The target was a bacterial BrnT family toxin: MVYTKNKSFSFEWDNLKSEKNLKKHGVSFELAMTVFDDPWAWITTDEKHSTVTEVREWIVGLSDNGVLVVVFTKRLHGKVYRIISARAASRRERRIYEDFKKLSF

The starting nanobody, numbered sequentially along its chain, was: QVQLVESGGGLVQPGGSLRLSCAASGFSFSFSSNYIVGWFRQAPGQGLEAVAAISIIGGGTYYADSVKGRFTISRDNSKNTLYLQMNSLRAEDTAVYYCAALKVIGPDDFRVLYYWGQGTLVTVSS

Folding the sequences together gives this model.
Amino acid sequence: MVYTKNKSFSFEWDNLKSEKNLKKHGVSFELAMTVFDDPWAWITTDEKHSTVTEVREWIVGLSDNGVLVVVFTKRLHGKVYRIISARAASRRERRIYEDFKKLSF
Amino acid sequence: QVQLVESGGGLVQPGGSLRLSCAASGFSFSFSSNYIVGWFRQAPGQGLEAVAAISIIGGGTYYADSVKGRFTISRDNSKNTLYLQMNSLRAEDTAVYYCAALKVIGPDDFRVLYYWGQGTLVTVSS
């Protein structure tokens, strides 16, 4: 499945994985896309689950329905974002996200 | 190692304008999408206040309510430099302004790293 959110980049994902993710985590990849509109979203590299040919990253940010953690990889020199998984942020992850906005660290 | 160096502060009359610059090294705005960069200020006897921030991914911006419509954050990736254009300055804008970069280290053991510049003084006075 390929979605174009804006002209700077587009999204893609495997439809079967999206269905499994919704069943497992209650989060659609359509919802996960909305995290990328959050000006306070933060990104970190998942070194443990990355390979030489596929660098996996986490984005944590506010979606249309709560703070999510979205695992993705960039393709085509950052023109395409492939969504791999998405879930609700844990209590600790939400606290880190909210502290960015308040500088409460 | 990450370094941030502010410049452009000074004395200005109310209603005036200043442009602050922050030269960054040790990371690249073009290639380091996992940073949030911004401006903070500390007035005499006050705590730190976030003034404006800009995310590298998506281009999202933040402005404190007290500066919305007067201040503009921007960046020049080719110069690795962050800017704060301050217009319609008021006495209450008097503060030391700091450039900062925020990076999250994770995901296994989340930590937030803050990198700060030395600060540049802005004084708004008649």

All structures, and all verdicts on whether binding strengthened, weakened or held steady, were computed rather than measured.

The first mutant, G58Y in the nanobody's CDR2, was predicted to bind more weakly than the starting design, which served as the reference until something improved on it. The glycine had only grazed the target's F36, and with tyrosine there the complex could not be modelled reliably. There may have been too little room for a ring, or the loop may have needed glycine's backbone freedom.

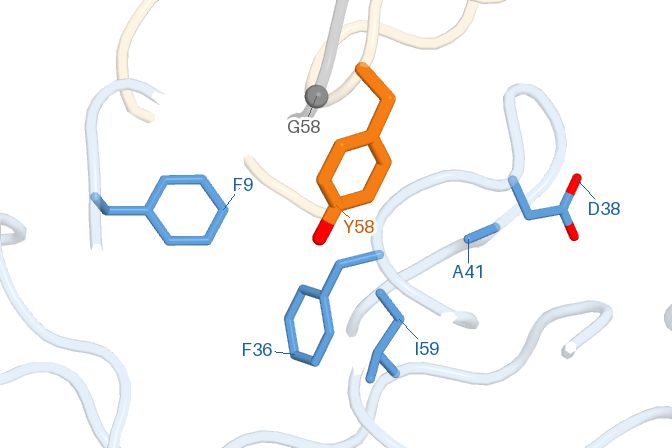
G58Y near the target's F9, F36 and D38, with the old residue in gray, the new side chain in orange and target residues in blue. Only one of the repeated predictions is pictured each time, with dashes for its possible hydrogen bonds; the text follows the consensus of the predictions, so the two can differ.

V112R, in CDR3, left predicted binding about the same. The valine had rested against the target's F100, whereas the arginine only brushed that ring and the neighbouring D99, without forming a salt bridge. The starting design remained the reference.

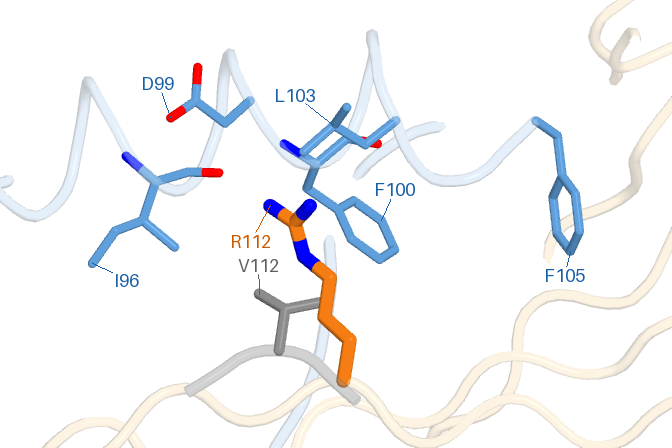
V112R beside the target's I96, D99, F100 and F105.

The CDR1 mutant N34D was expected to bind about as tightly as the reference and was not kept. Asparagine had lain against the target's I43, and aspartate, similar in shape but negatively charged, made only glancing contact with it. Neither the charge nor the looser fit seemed to matter much.

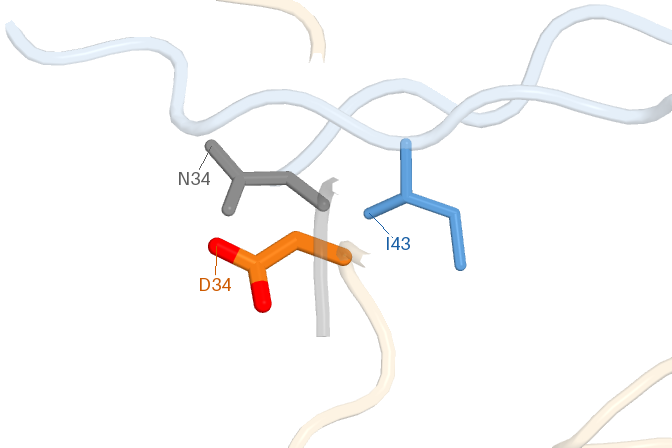
N34D next to the target's I43.

With G58W, the nanobody was predicted to bind more weakly, so the glycine stayed. Its light touch on the target's F36 gave way to a complex with no dependable arrangement. As with tyrosine, a bulky aromatic apparently could not be accommodated at this point in CDR2.

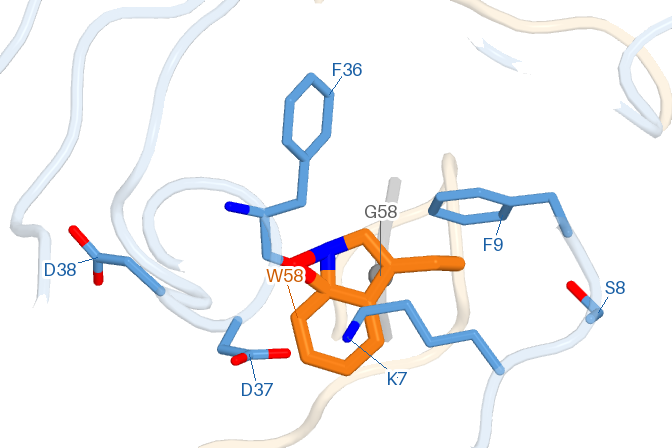
G58W among the target's F9, F36, D37 and D38.

V112I made no appreciable difference to predicted binding and was set aside. Isoleucine leaned on the target's F100 just as valine had, and its extra carbon found no additional partner.

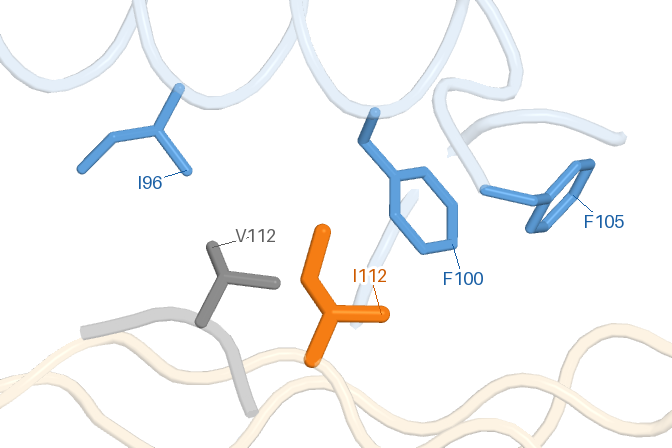
V112I with the target's I96, F100 and F105.

The CDR3 mutant Y114L was predicted to bind more tightly and became the reference. The local contacts did not explain this, since tyrosine had lain against the target's L103 and F105, and leucine scarcely reached L103. The gains appeared elsewhere: the nanobody's I57 met the target's F36, its G58 formed a backbone-to-backbone hydrogen bond with that same residue, and its D108 reached the target's K48. Perhaps the smaller side chain let the whole nanobody settle more favorably.

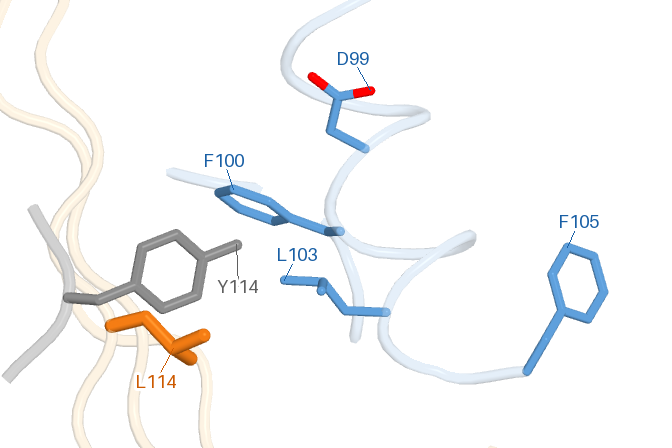
Y114L alongside the target's D99, F100, L103 and F105.

On this new reference, G106L in CDR3 weakened predicted binding and was discarded. The glycine had made a backbone hydrogen bond to T44, on a strand of the target. Leucine touched the target's W42 and T44 but lacked that bond, and the nanobody's P107 and D108 lost the target's W58 and K48, respectively. Added hydrophobic contact, including one between framework L48 and the target's L103, apparently did not make up for disturbing the loop.

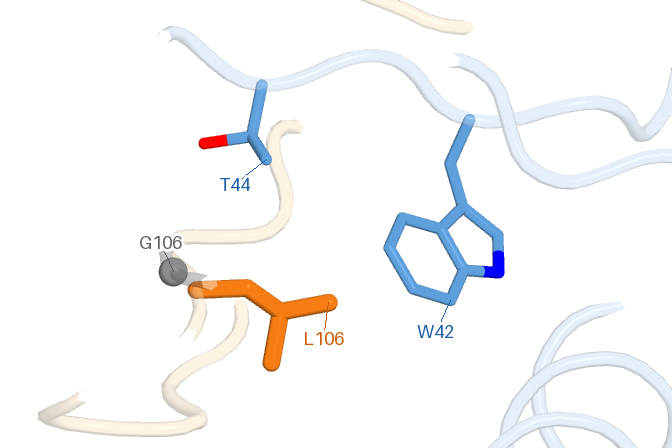
G106L against the target's W42 and T44.

Predicted binding held steady with P107A, one residue further along CDR3. Alanine preserved the proline's contacts with the target's D46 and W58 but not T44, while the nanobody's D108 exchanged its contact with the target's K48 for a backbone hydrogen bond to R92. These changes may have cancelled out, and the reference kept its proline.

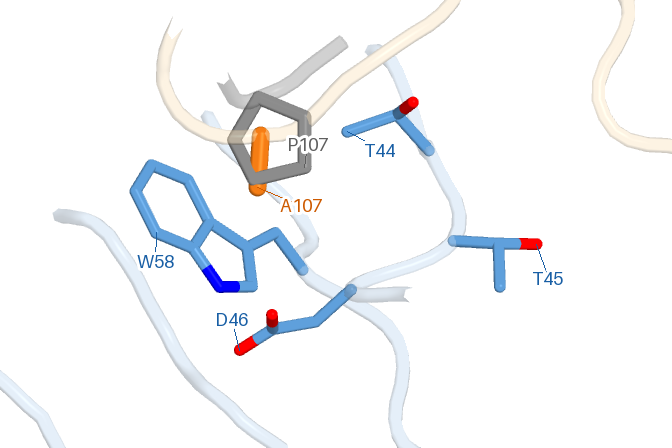
P107A near the target's T44, D46 and W58.

The CDR2 double mutant carrying I57L and G58H was predicted to bind far more weakly and was dropped. In the reference, I57 had nestled among the target's F9, F36, I43 and Y81, with G58 bonded to the backbone of F36. The mutant yielded no trustworthy model of the complex. The earlier substitutions at position 58 made histidine a suspect, but the differently branched leucine could also have contributed.

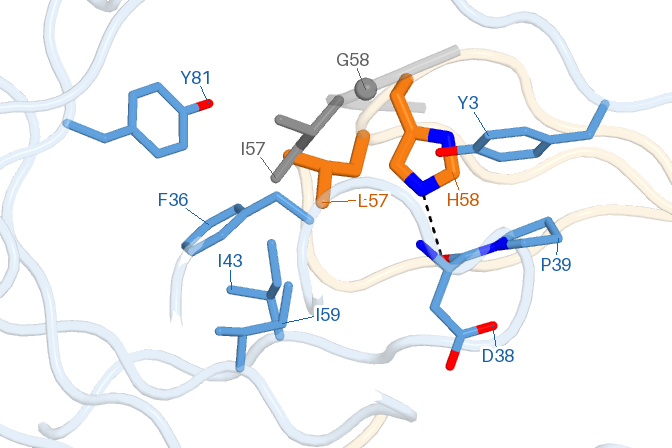
I57L and G58H with the target's F36, D38, I43 and Y81.

V112R, now made on the reference carrying Y114L, was predicted to bind more tightly and was carried forward. Where valine had simply contacted the target's F100, arginine formed a salt bridge with D99 on the target's helix and lay against its F105. The nanobody's F40, A100 and L114 closed in on the target's F100, although V104 left that ring and D108 lost the target's K48. The same substitution had been neutral before, which suggested that replacing Y114 had allowed the arginine to reach its partner.

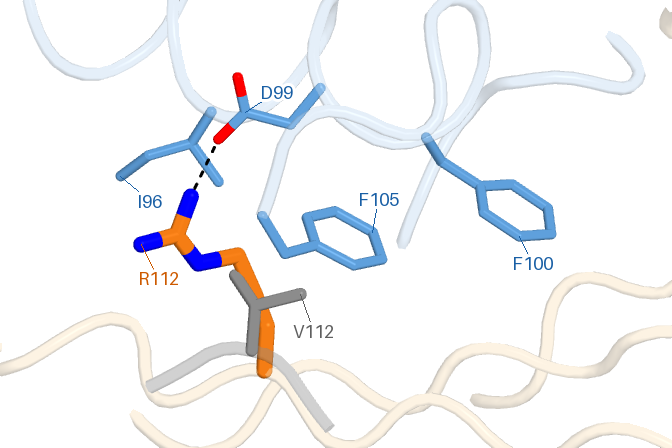
V112R in the Y114L background, with the target's I96, D99, F100 and F105.

Y62M, in CDR2, caused a large drop in predicted binding and was rejected. The tyrosine had pressed against the target's W40, and with methionine the nanobody could not be placed on the target with any certainty. A flexible chain was probably a poor replacement for a flat, rigid ring beside that tryptophan.

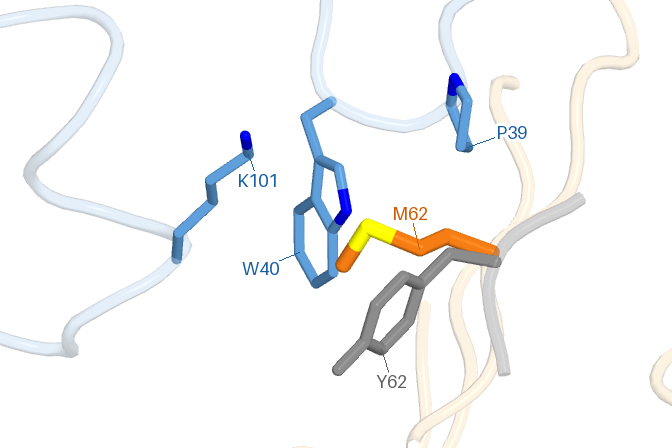
Y62M laid onto the reference's pose, beside the target's P39, W40 and K101.

The CDR1 mutant I36T was predicted to bind more tightly, and it took over as the reference. Isoleucine had contacted the target's W40, A41, W42 and F100. Threonine retained W40 and F100 and added a hydrogen bond to the backbone of A41, while the nanobody's V104 picked up the target's I96. Threonine is branched like isoleucine but carries a hydroxyl, which plausibly suited a spot where polar backbone lay among aromatic side chains.

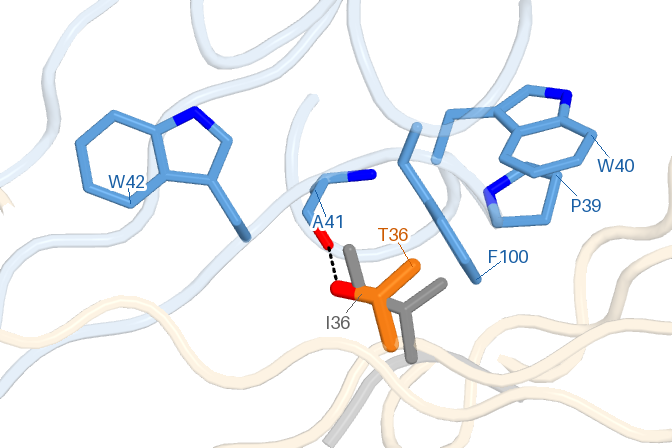
I36T among the target's W40, A41, W42 and F100.

Binding was predicted to weaken with R112M, so the arginine stayed. In the reference it had lain along the target's I96 and paired with D99. Methionine merely skimmed the target's L103, and framework W116 lost its own contact with that leucine. A long but uncharged side chain was not enough, which pointed to the salt bridge as arginine's main contribution.

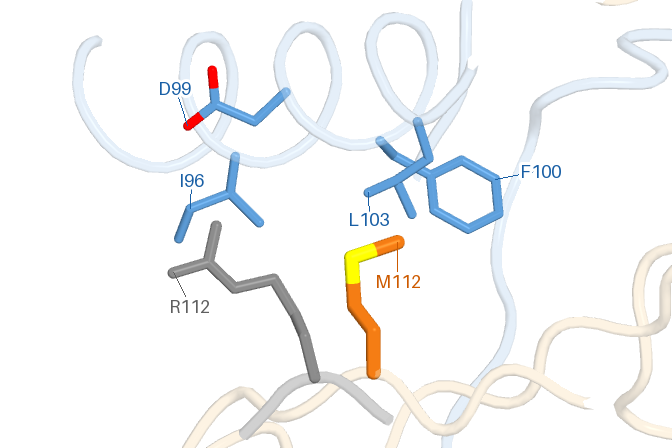
R112M near the target's I96, D99, F100 and L103.

Together, I56L in CDR2 and L102F in CDR3 tightened predicted binding, and both entered the reference. I56 had had no consistent partner, whereas leucine reached the target's I43. At position 102, phenylalanine kept the leucine's contacts with the target's F100 and F105 and extended to W42 and D99, as a larger ring might in so aromatic a patch. The nanobody's D109 also gained a backbone hydrogen bond to the target's R92, while V104 lost the target's I96. This mutant alone could not apportion the benefit between the two substitutions.

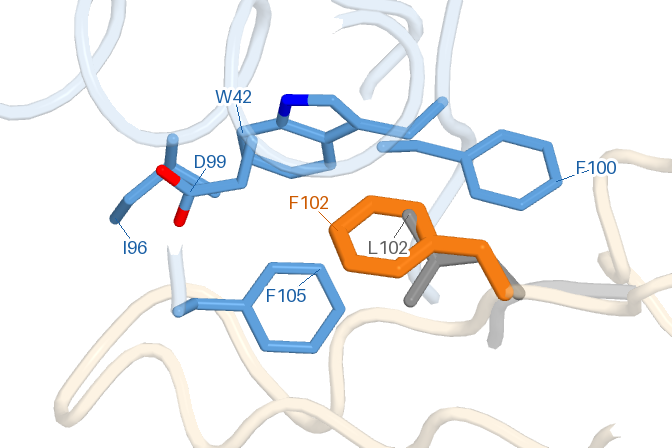
L102F surrounded by the target's W42, D99, F100 and F105.

The CDR3 mutant V104L was predicted to bind much more weakly and was not retained. Valine had sat against the target's W42 and made a backbone hydrogen bond to T44. Leucine touched W42 and F100, but that bond was gone and the nanobody shifted on the target. Its T36 lost the target's W40, A41 and F100, bonding instead to the backbone of P39. Despite some new contacts elsewhere, the longer side chain seemed to have levered the interface out of register.

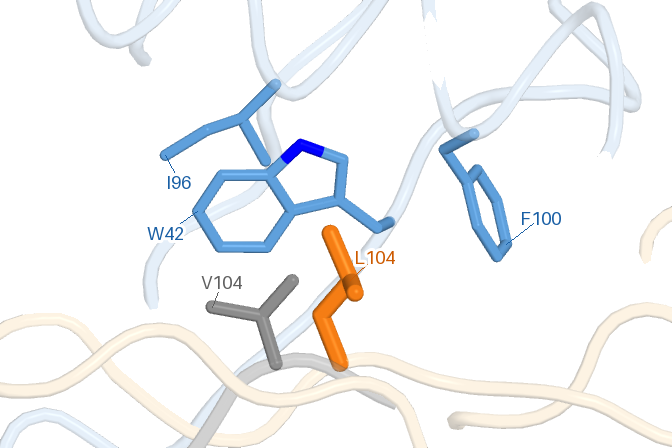
V104L with the target's W42, I96 and F100.

A53L, in CDR2, sharply reduced predicted binding, leaving the reference unchanged. Both alanine and leucine contacted the target's W40, but with leucine the nanobody's T36 and F40 lost that tryptophan, and T36 also lost the target's F100. The extra bulk probably crowded these neighbours away, and new contacts made by the nanobody's N34 and I57 did not compensate.

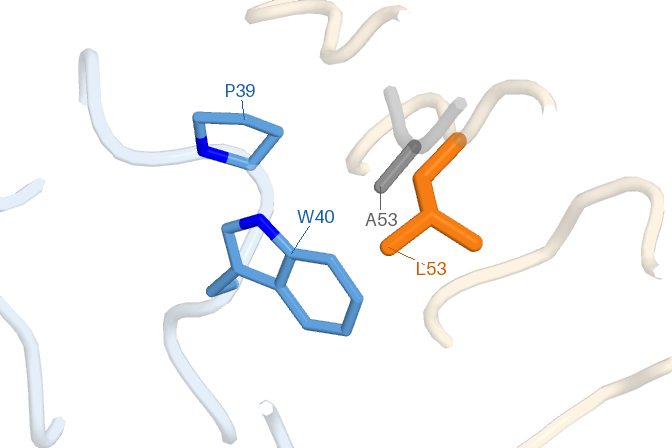
A53L beside the target's P39 and W40.

The F102A mutant was expected to bind more weakly, and phenylalanine was retained. The ring had spanned the target's W42, D99, F100 and F105, of which alanine reached only F100. Further away, the nanobody's F40, L48 and Y62 lost the target's F100, L103 and K101, respectively, though other contacts formed. Since L56 was still present, this supported a real contribution from a large side chain at position 102, without showing how much phenylalanine added over leucine.

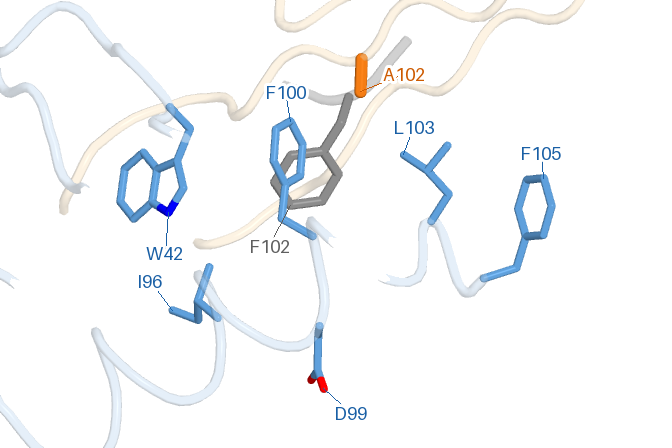
F102A among the target's W42, D99, F100 and F105.

Combining G60R in CDR2 with P107A in CDR3 gave weaker predicted binding, and neither was kept. G60 had been at the edge of contact with the target's D37 and P39, and arginine settled against D37 without a salt bridge. Alanine preserved the proline's contacts with the target's D46 and W58. Meanwhile the nanobody's G58 lost its hydrogen bond to the target's F36, and Y62 lost the target's K101. Because P107A alone had been neutral, albeit on an earlier reference, a disturbance of CDR2 by the arginine was the likelier cause.

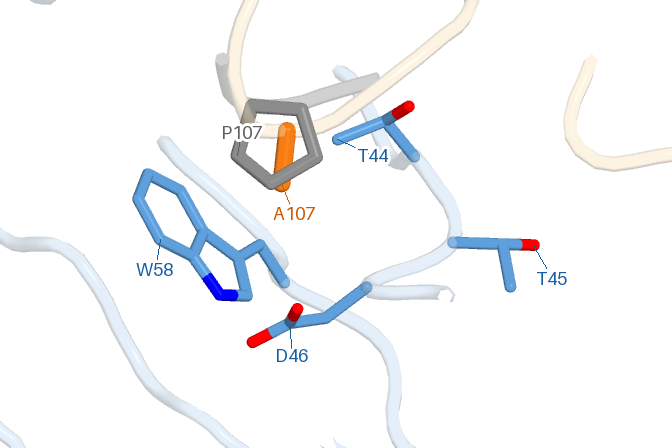
P107A in the double mutant, with the target's T44, D46 and W58.

With G58E, the nanobody was predicted to bind far more weakly, and the reference stood. Glycine had been hydrogen bonded to the backbone of the target's F36, whereas glutamate gave no credible bound structure. Repulsion from the target's D37 was possible, but tyrosine and tryptophan had also fared badly here, so a need for glycine's small size or flexibility was the simpler reading.

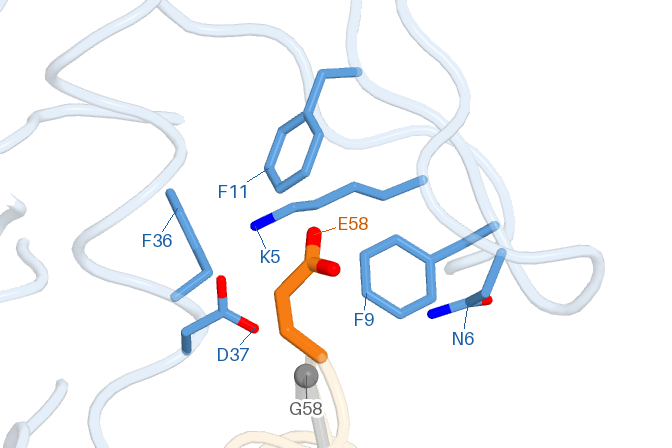
G58E near the target's F9, F11, F36 and D37.

The best design overall carried I36T, I56L, L102F, V112R and Y114L. It was predicted to bind far more tightly than the starting nanobody, through a confidently modelled interface.

Its sequence was: QVQLVESGGGLVQPGGSLRLSCAASGFSFSFSSNYTVGWFRQAPGQGLEAVAAISLIGGGTYYADSVKGRFTISRDNSKNTLYLQMNSLRAEDTAVYYCAAFKVIGPDDFRRLLYWGQGTLVTVSS

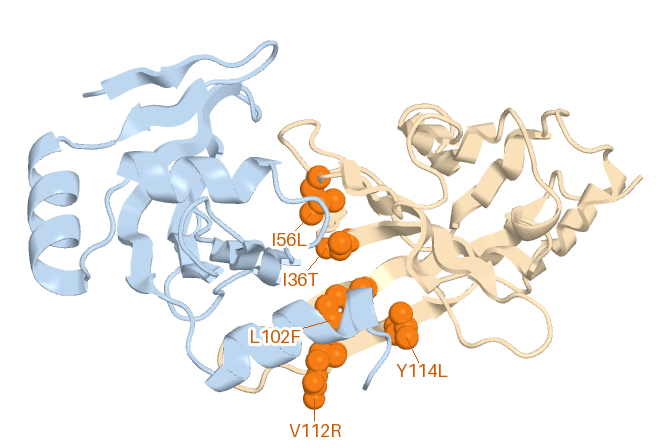
The whole final complex, with the target in pale blue, the nanobody in pale orange and the side chains that differ from the start as orange spheres.

Taken together, the predictions favored a binder that covered the target's aromatic W40, W42 and F100 while satisfying the backbone nearby. Around the target's W40, they preferred an aromatic residue at binder position 62, a small one at 53, and a threonine at 36 that could bond to the backbone of the target's A41. Toward the target's F100 and F105, they favored a large hydrophobic side chain at 102, leucine over tyrosine at 114 and, with that leucine in place, an arginine at 112 paired with the target's D99.

In the final model, the binder's L56 and I57 covered the target's F9, F36, I43 and Y81. Its F110 lay between the target's W42, W58 and the helix bearing I96, and framework F40, L48 and W116 gathered around the target's L103, although none of these binder positions was tested on its own.

The predictions disfavored removing the ring at 62, the bulk at 102 or the salt bridge at 112. Most consistently, they disfavored enlarging the binder where backbone hydrogen bonds held it close to the target's F36 and T44: positions 58 and 106 were best left as glycine, and 104 as valine.